Student: A lone tyrosine stands out among the aliphatic and polar residues of this site, on a helix-turn-helix protein from Microbacteriaceae. The target is: MRSSPIRDAATLGLVLRHARIQRGLTQTDLAEILDVHQSYIAGMEAGKSVKAVERLLEMARETGVTIIAEVDDDPVSGPRGNR

The starting binder, a 94-residue minibinder, is: HEEEEEQLLPALLVVAQIIVVAIALLEEGGLEIIALDIEVEEEEDEEEGEIEIIIRIIIRIRSRGGRILNILLRIRVRIDPDGHATIFVRLRIQ

Backbone model:
């Protein structure tokens, strides 16, 4: 399990990219799963800033709340043994 | 304790905003929200006086091609005895 504090849109984008790669998916693969344009995925991973994300991060900062994204990234050592 | 309870409301407001962000991002991608289901699971007792709440959110979406998907968010809110709140977010597509 990898945990990343999220303090800006760029970090959120990198975490999303990492999570996709850990699943073995291309941007096109993920876009097909979600039925969205691949450019939408690319923009989010590049840190495209949306007002809703900016407001969330500002609220967390003002209230002293830490937001951590959890990504499953330990495929060879998981508790289920099938690696 | 009182510091933990004072921080609970701000933490829950941040959780609500995370849900708002998730909806906004899905709609920006062209996905239609057709249902939202929120369950607050049992608080886990922490021996060190921490507060821990698990919130599970299921967002049912319709793609432009008519396909139905579920976005599952598992949010764990932890508040330390000194009042610091940490929100852990895990996402799954189903």
């Amino acid at each position: 399990m990898r945990s990343s504090p999220i303090r800006d849109a760029a970090t959120l984008g990198l975490v999303l990219r990492h999570a996709r790669i850990q699943r073995g998916l291309t941007q096109t693969d993920l876009a097909e799963i979600l039925d969205v344009h691949q450019s939408y995925i690319a923009g989010m991973e590049a840190g495209k800033s949306v007002k809703a994300v900016e407001r969330l991060l500002e609220m967390a900062r003002e209230t002293g709340v830490t937001i951590i994204a959890e990504v499953d990234d330990d495929p060879v050592s998981g508790p289920r043994g099938n690696r | 304790h009182e510091e933990e309870e004072e921080q609970l409301l701000p933490a829950l407001l941040v959780v609500a905003q995370i849900i708002v962000v998730a909806i906004a991002l899905l709609e920006e991608g062209g996905l239609e929200i057709i249902a939202l289901d929120i369950e607050v699971e049992e608080e886990e007792d922490e021996e060190e006086g921490e507060i821990e709440i698990i919130i599970r959110i299921i967002i049912r979406i319709r793609s432009r091609g008519g396909r139905i998907l579920n976005i599952l968010l598992r949010i764990r809110v932890r508040i330390d005895p000194d009042g610091h709140a940490t929100i852990f977010v895990r996402l799954r597509i189903q």

How do they meet?

Tutor: The binder's first helix lies across the target's helices, reaching that tyrosine, Y40, while its fourth strand pairs with the target's T66–E70 strand. All structures and binding effects here are computed, with no experimental test. Each mutant is compared with the incumbent, the best binder so far.

Student: Will Q7→H/L25→I/F88→K let the binder engage the target more strongly?

Tutor: No, less strongly, by prediction. In the helix, H7 loses a hydrogen bond to the target's T63, and I25 no longer reaches its V50 and V53. On the fourth strand, K88 keeps the same neighbors. Any of the three could contribute.

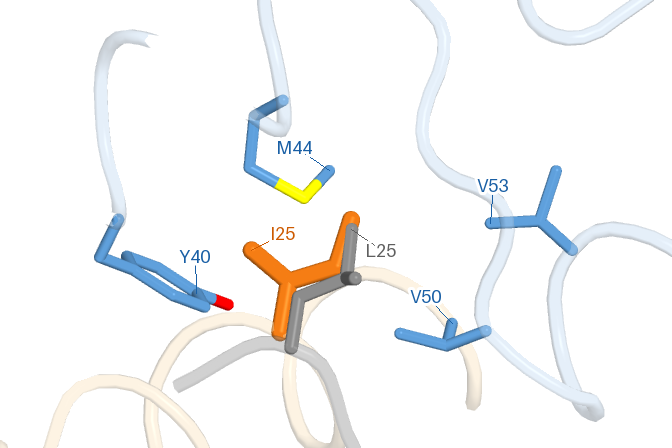
L25→I near the target's Y40, M44, V50 and V53, with the old side chain gray, the new orange and target residues blue. Dashes in these pictures mark polar contacts in a single prediction; the text follows the consensus of the predictions, so the two can differ.

Student: Would A11→H/V14→F/I93→K make the binder better?

Tutor: Probably not; it looks far worse, with no reliable bound arrangement. V14 normally nestles against the target's M59, V65 and I67, with A11 nearby, so larger residues may crowd the helix. K93 also brings charge to a hydrophobic contact with the target's L34.

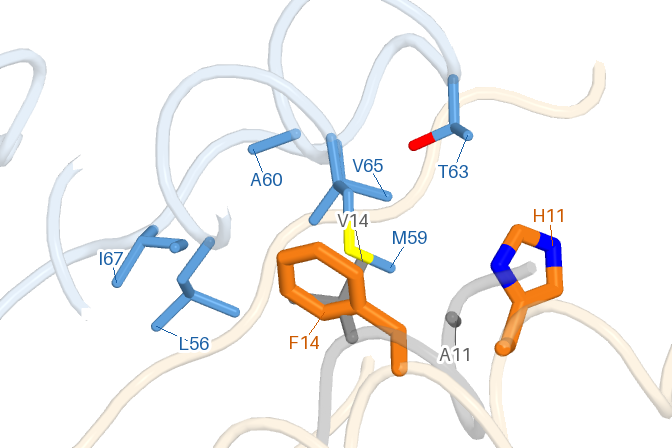
V14→F and A11→H near the target's M59, V65 and I67.

Student: Weaker or stronger: the binder with L25→F/G65→A?

Tutor: Neither, in the model. F25 preserves leucine's contacts with the target's Y40, M44, V50 and V53. In a loop, A65 keeps a backbone hydrogen bond to the target's D35, which needs no particular side chain.

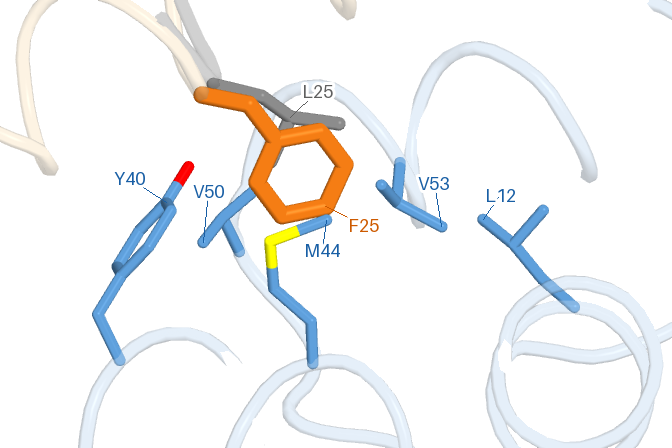
L25→F near the target's Y40, M44, V50 and V53.

Student: In which direction does Q17→M/I93→V push binding?

Tutor: Downward, as predicted. Helix residue M17 adds the target's M59 to its L56 contact, and V93, near the binder's end, still meets the target's L34. The contacts don't explain the drop.

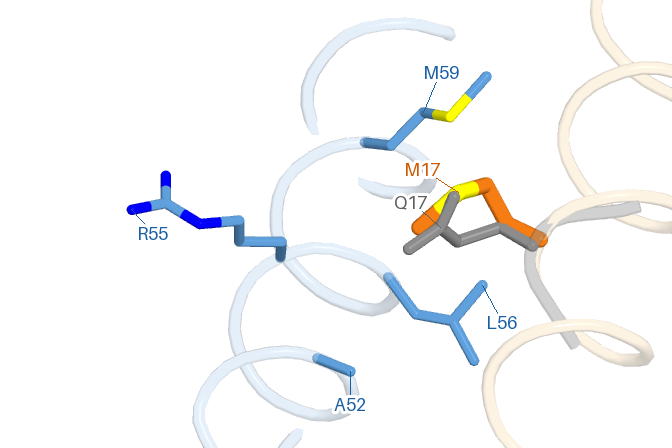
Q17→M near the target's L56 and M59.

Student: Tell me whether P10→N/L91→A affects how the binder binds the target.

Tutor: It seems to: predicted binding improves, making this the incumbent. N10 touches the target's T63 as proline does, and strand position 91 has no steady contact either way. Removing proline may help the helix, though neither replacement is isolated.

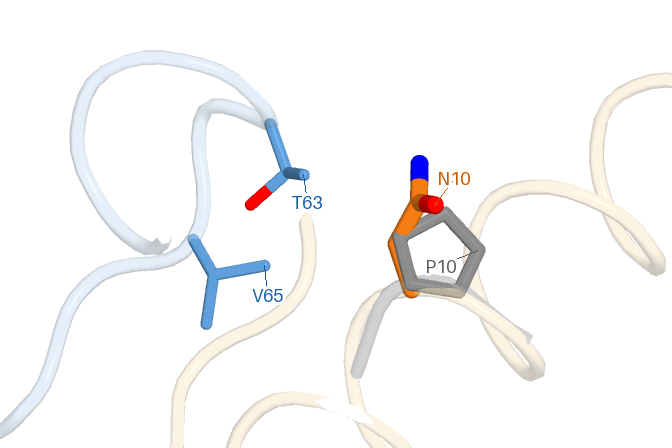
P10→N near the target's T63 and V65.

Student: Is the I87→F/R90→T variant expected to keep, gain or lose binding?

Tutor: Likely to lose a great deal. F87 maintains strand pairing and reaches the target's I67, but the binder's V14 loses that residue, suggesting that the ring displaces the helix. T90 also gives up the target's M1.

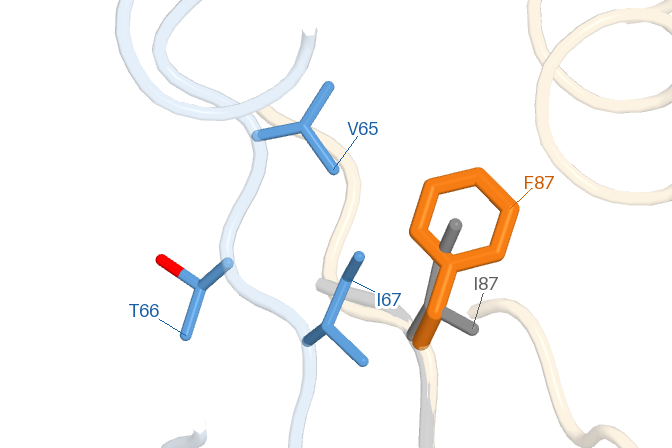
I87→F near the target's V65, T66 and I67.

Student: Will A24→V/H84→T let the binder engage more strongly?

Tutor: No, about as strongly, the model suggests. V24 sits more fully against the target's A52, while T84, on the pairing strand, drops a hydrogen bond to its T66. These may cancel, or both matter little.

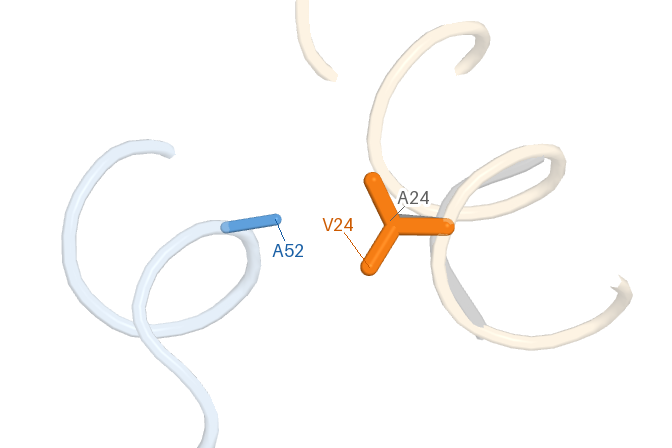
A24→V beside the target's A52.

Student: Would V21→A make the binder better?

Tutor: Probably, yes, and it becomes the incumbent. Valine faces the target's A52, V53 and L56; alanine retains the first two. The binder's Q17 now hydrogen-bonds to the target's A52 backbone and touches its R55. I infer that a smaller side chain lets the helix settle closer.

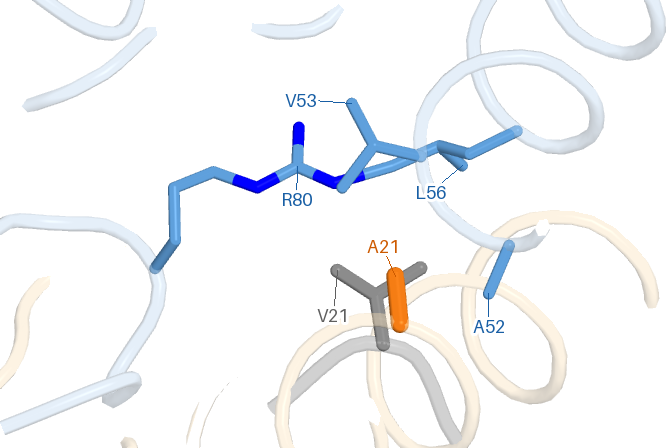
V21→A near the target's A52, V53 and L56.

Student: Weaker or stronger: the binder with Q17→E/A91→L/R92→G?

Tutor: Weaker, by prediction. E17 gains a salt bridge with the target's R55 but loses the bond to A52, since glutamate cannot donate to a backbone carbonyl. Positions 91 and 92 only graze the target, though glycine could loosen their strand.

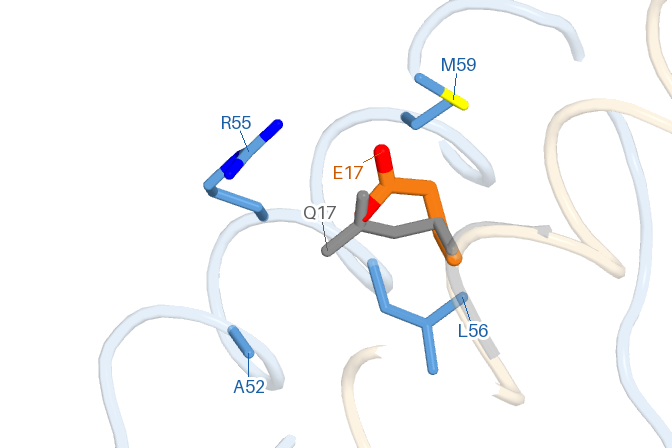
Q17→E near the target's A52, R55, L56 and M59.

Student: In which direction does L13→A/L69→R/F88→Y push binding?

Tutor: Upward in the model, giving a new incumbent. On the third strand, R69 trades hydrophobic contact with the target's L34 for a hydrogen bond to its I33 backbone. Y88 still covers the target's I68 and E70, and helix position 13 still skims its M59. The new bond may help, but credit cannot be assigned.

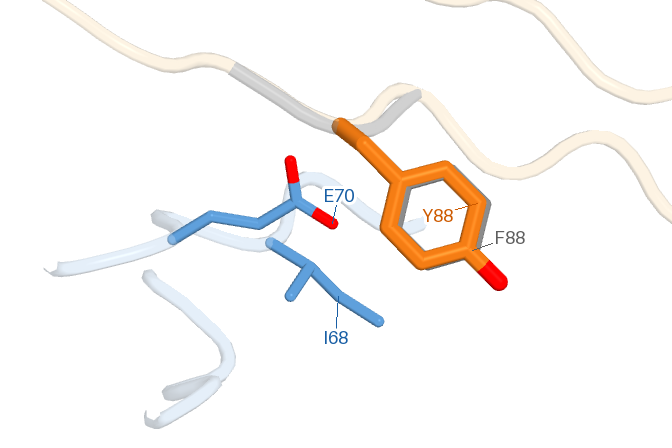
F88→Y near the target's I68 and E70.

Student: Tell me whether A21→V/R92→S affects binding.

Tutor: It seems to: predicted binding weakens. Position 92 has no steady contact. V21 meets the same target residues as alanine here, but the binder's Q17 loses the target's A52 and R55, consistent with valine propping the helix away.

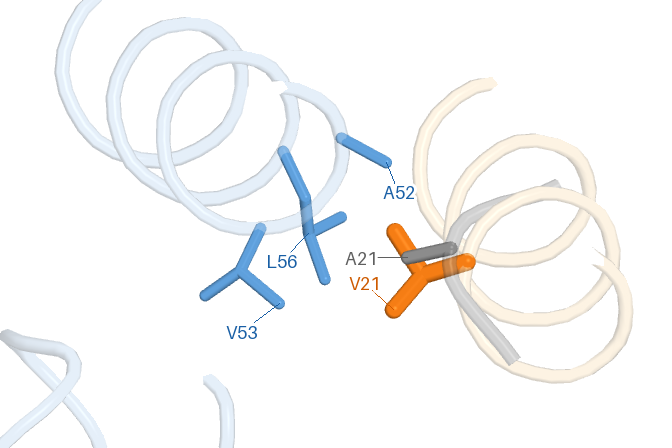
A21→V near the target's A52, V53 and L56.

Student: Is the V20→Y variant expected to keep, gain or lose binding?

Tutor: Likely to keep it. Tyrosine rests against the target's A52, which valine only brushes. This helix position seems peripheral enough to accept a ring without profiting.

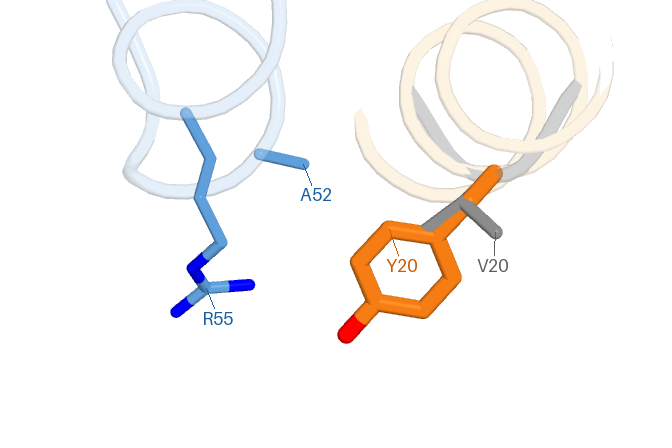
V20→Y near the target's A52 and R55.

Student: Will H84→T/A85→Y let the binder engage more strongly?

Tutor: No, about as strongly, by prediction. T84 loses the hydrogen bond to the target's T66, and Y85 loses contact with its V65. Backbone pairing with T66 survives and may matter more than either side chain.

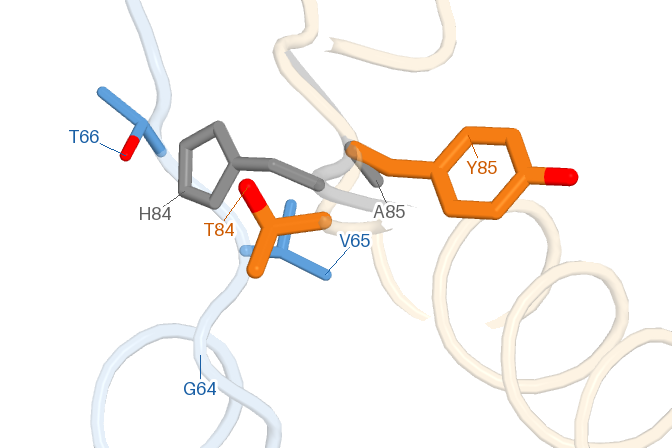
H84→T and A85→Y near the target's G64, V65 and T66.

Student: Would A21→V/E50→D/R92→S make the binder better?

Tutor: Probably not; it looks far worse. With V21, the binder's Q17 again loses the target's A52 and R55. Only E50→D distinguishes this from the earlier, milder decline, yet that second-strand position has no steady target contact. Aspartate's poor strand propensity is one possible explanation.

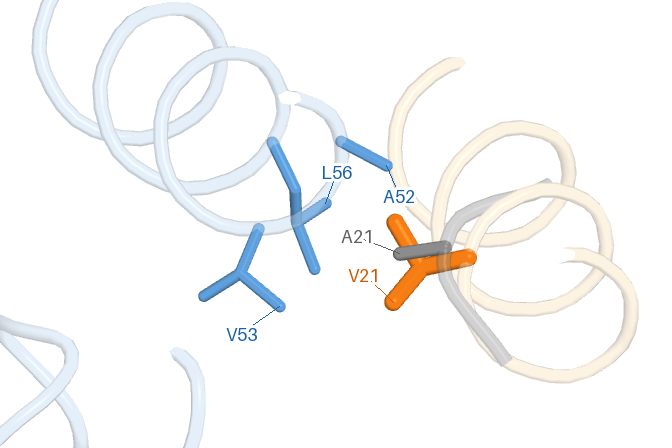
A21→V beside the target's A52, V53 and L56.

Student: Weaker or stronger: the binder with A13→S/A24→L/Y88→K?

Tutor: Weaker, in the model. S13 stays marginal, and K88 still meets the target's I68 and E70. L24 leans on the target's A52, while the binder's Q17 loses its bond there and A21 loses the target's V53. Added bulk may lift the helix, though lysine could also cover I68 less well.

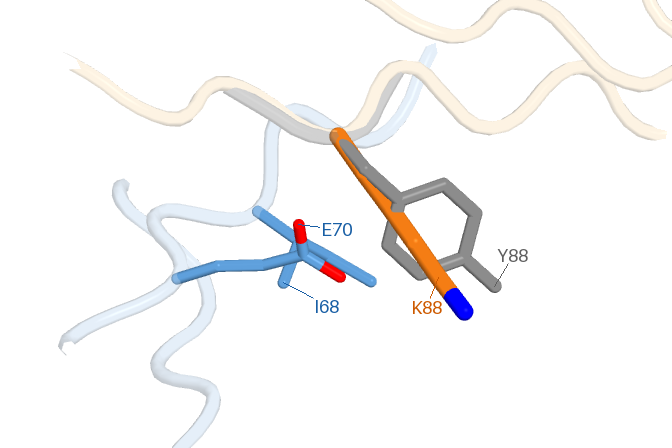
Y88→K near the target's I68 and E70.

Student: In which direction does A24→F/I71→V/R90→M push binding?

Tutor: Steeply downward, as predicted. M90 touches the target's E70 but forfeits arginine's salt bridge with D72 and contact with M1. F24 sets a ring against the target's A52, and V71, on the third strand, loses a faint contact with its L34. The lost charge pair is plausible as a cause, but isn't isolated.

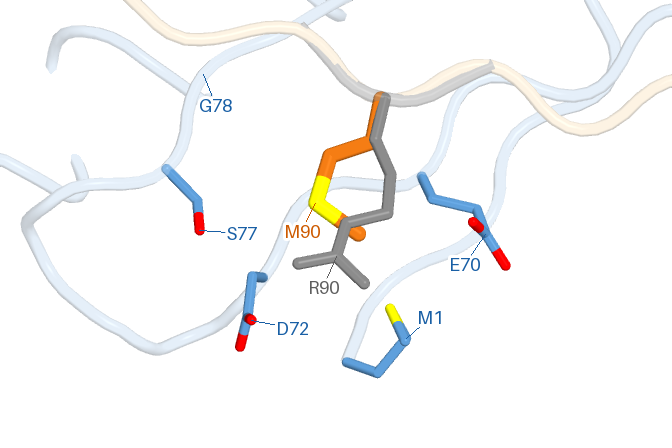
R90→M near the target's M1, E70 and D72.

Student: Tell me whether R67→K affects binding.

Tutor: It doesn't appear to, in the model. From the third strand, arginine hydrogen-bonds to the target's E32 and I33 backbones; lysine keeps the first bond and touches D35. Either positive donor seems adequate.

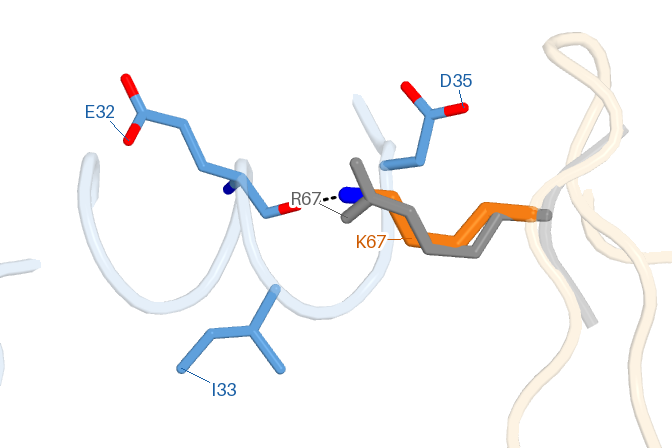
R67→K near the target's E32, I33 and D35.

Student: Is the E28→Q variant expected to keep, gain or lose binding?

Tutor: Likely to keep it. Both side chains lie against the target's Y40 and V50, so shape seems to count more than charge at this end of the helix.

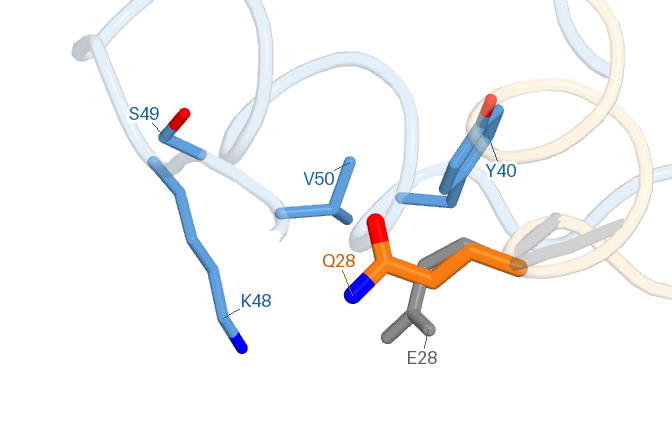
E28→Q near the target's Y40, K48 and V50.

Student: Which design comes out best overall?

Tutor: The one carrying P10→N/L13→A/V21→A/L69→R/F88→Y/L91→A, predicted to bind far better than the start, with a confidently modeled interface: HEEEEEQLLNALAVVAQIIVAAIALLEEGGLEIIALDIEVEEEEDEEEGEIEIIIRIIIRIRSRGGRIRNILLRIRVRIDPDGHATIYVRARIQ

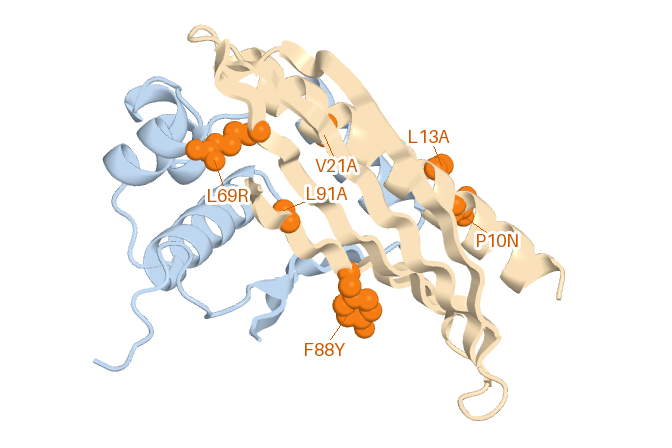
The final complex, with the target pale blue, the binder pale orange and side chains that differ from the start as orange spheres.

Student: What does this target want from a binder?

Tutor: The predictions favor a close-fitting helix beside a paired strand. On the helix, they favor alanine at 21, the one gain traced to a single replacement, against the target's A52, V53 and L56. They also favor compact, hydrophobic V14, Q17 donating to the target's A52 backbone, and leucine or phenylalanine at 25.

On the strand, they favor backbone pairing through binder positions 85, 87 and 89, with isoleucine at 87, an aromatic at 88 and arginine at 90 facing the target's D72. Positive donors at binder positions 67 and 69 suit the target's E32 and I33 backbones, while binder positions 20, 28 and 84 look tolerant.

They disfavor valine at 21 and, less certainly because replacements come bundled, large residues at 11, 14, 24 and 87, lysine at 88, aspartate at 50, and giving up Q17 or R90.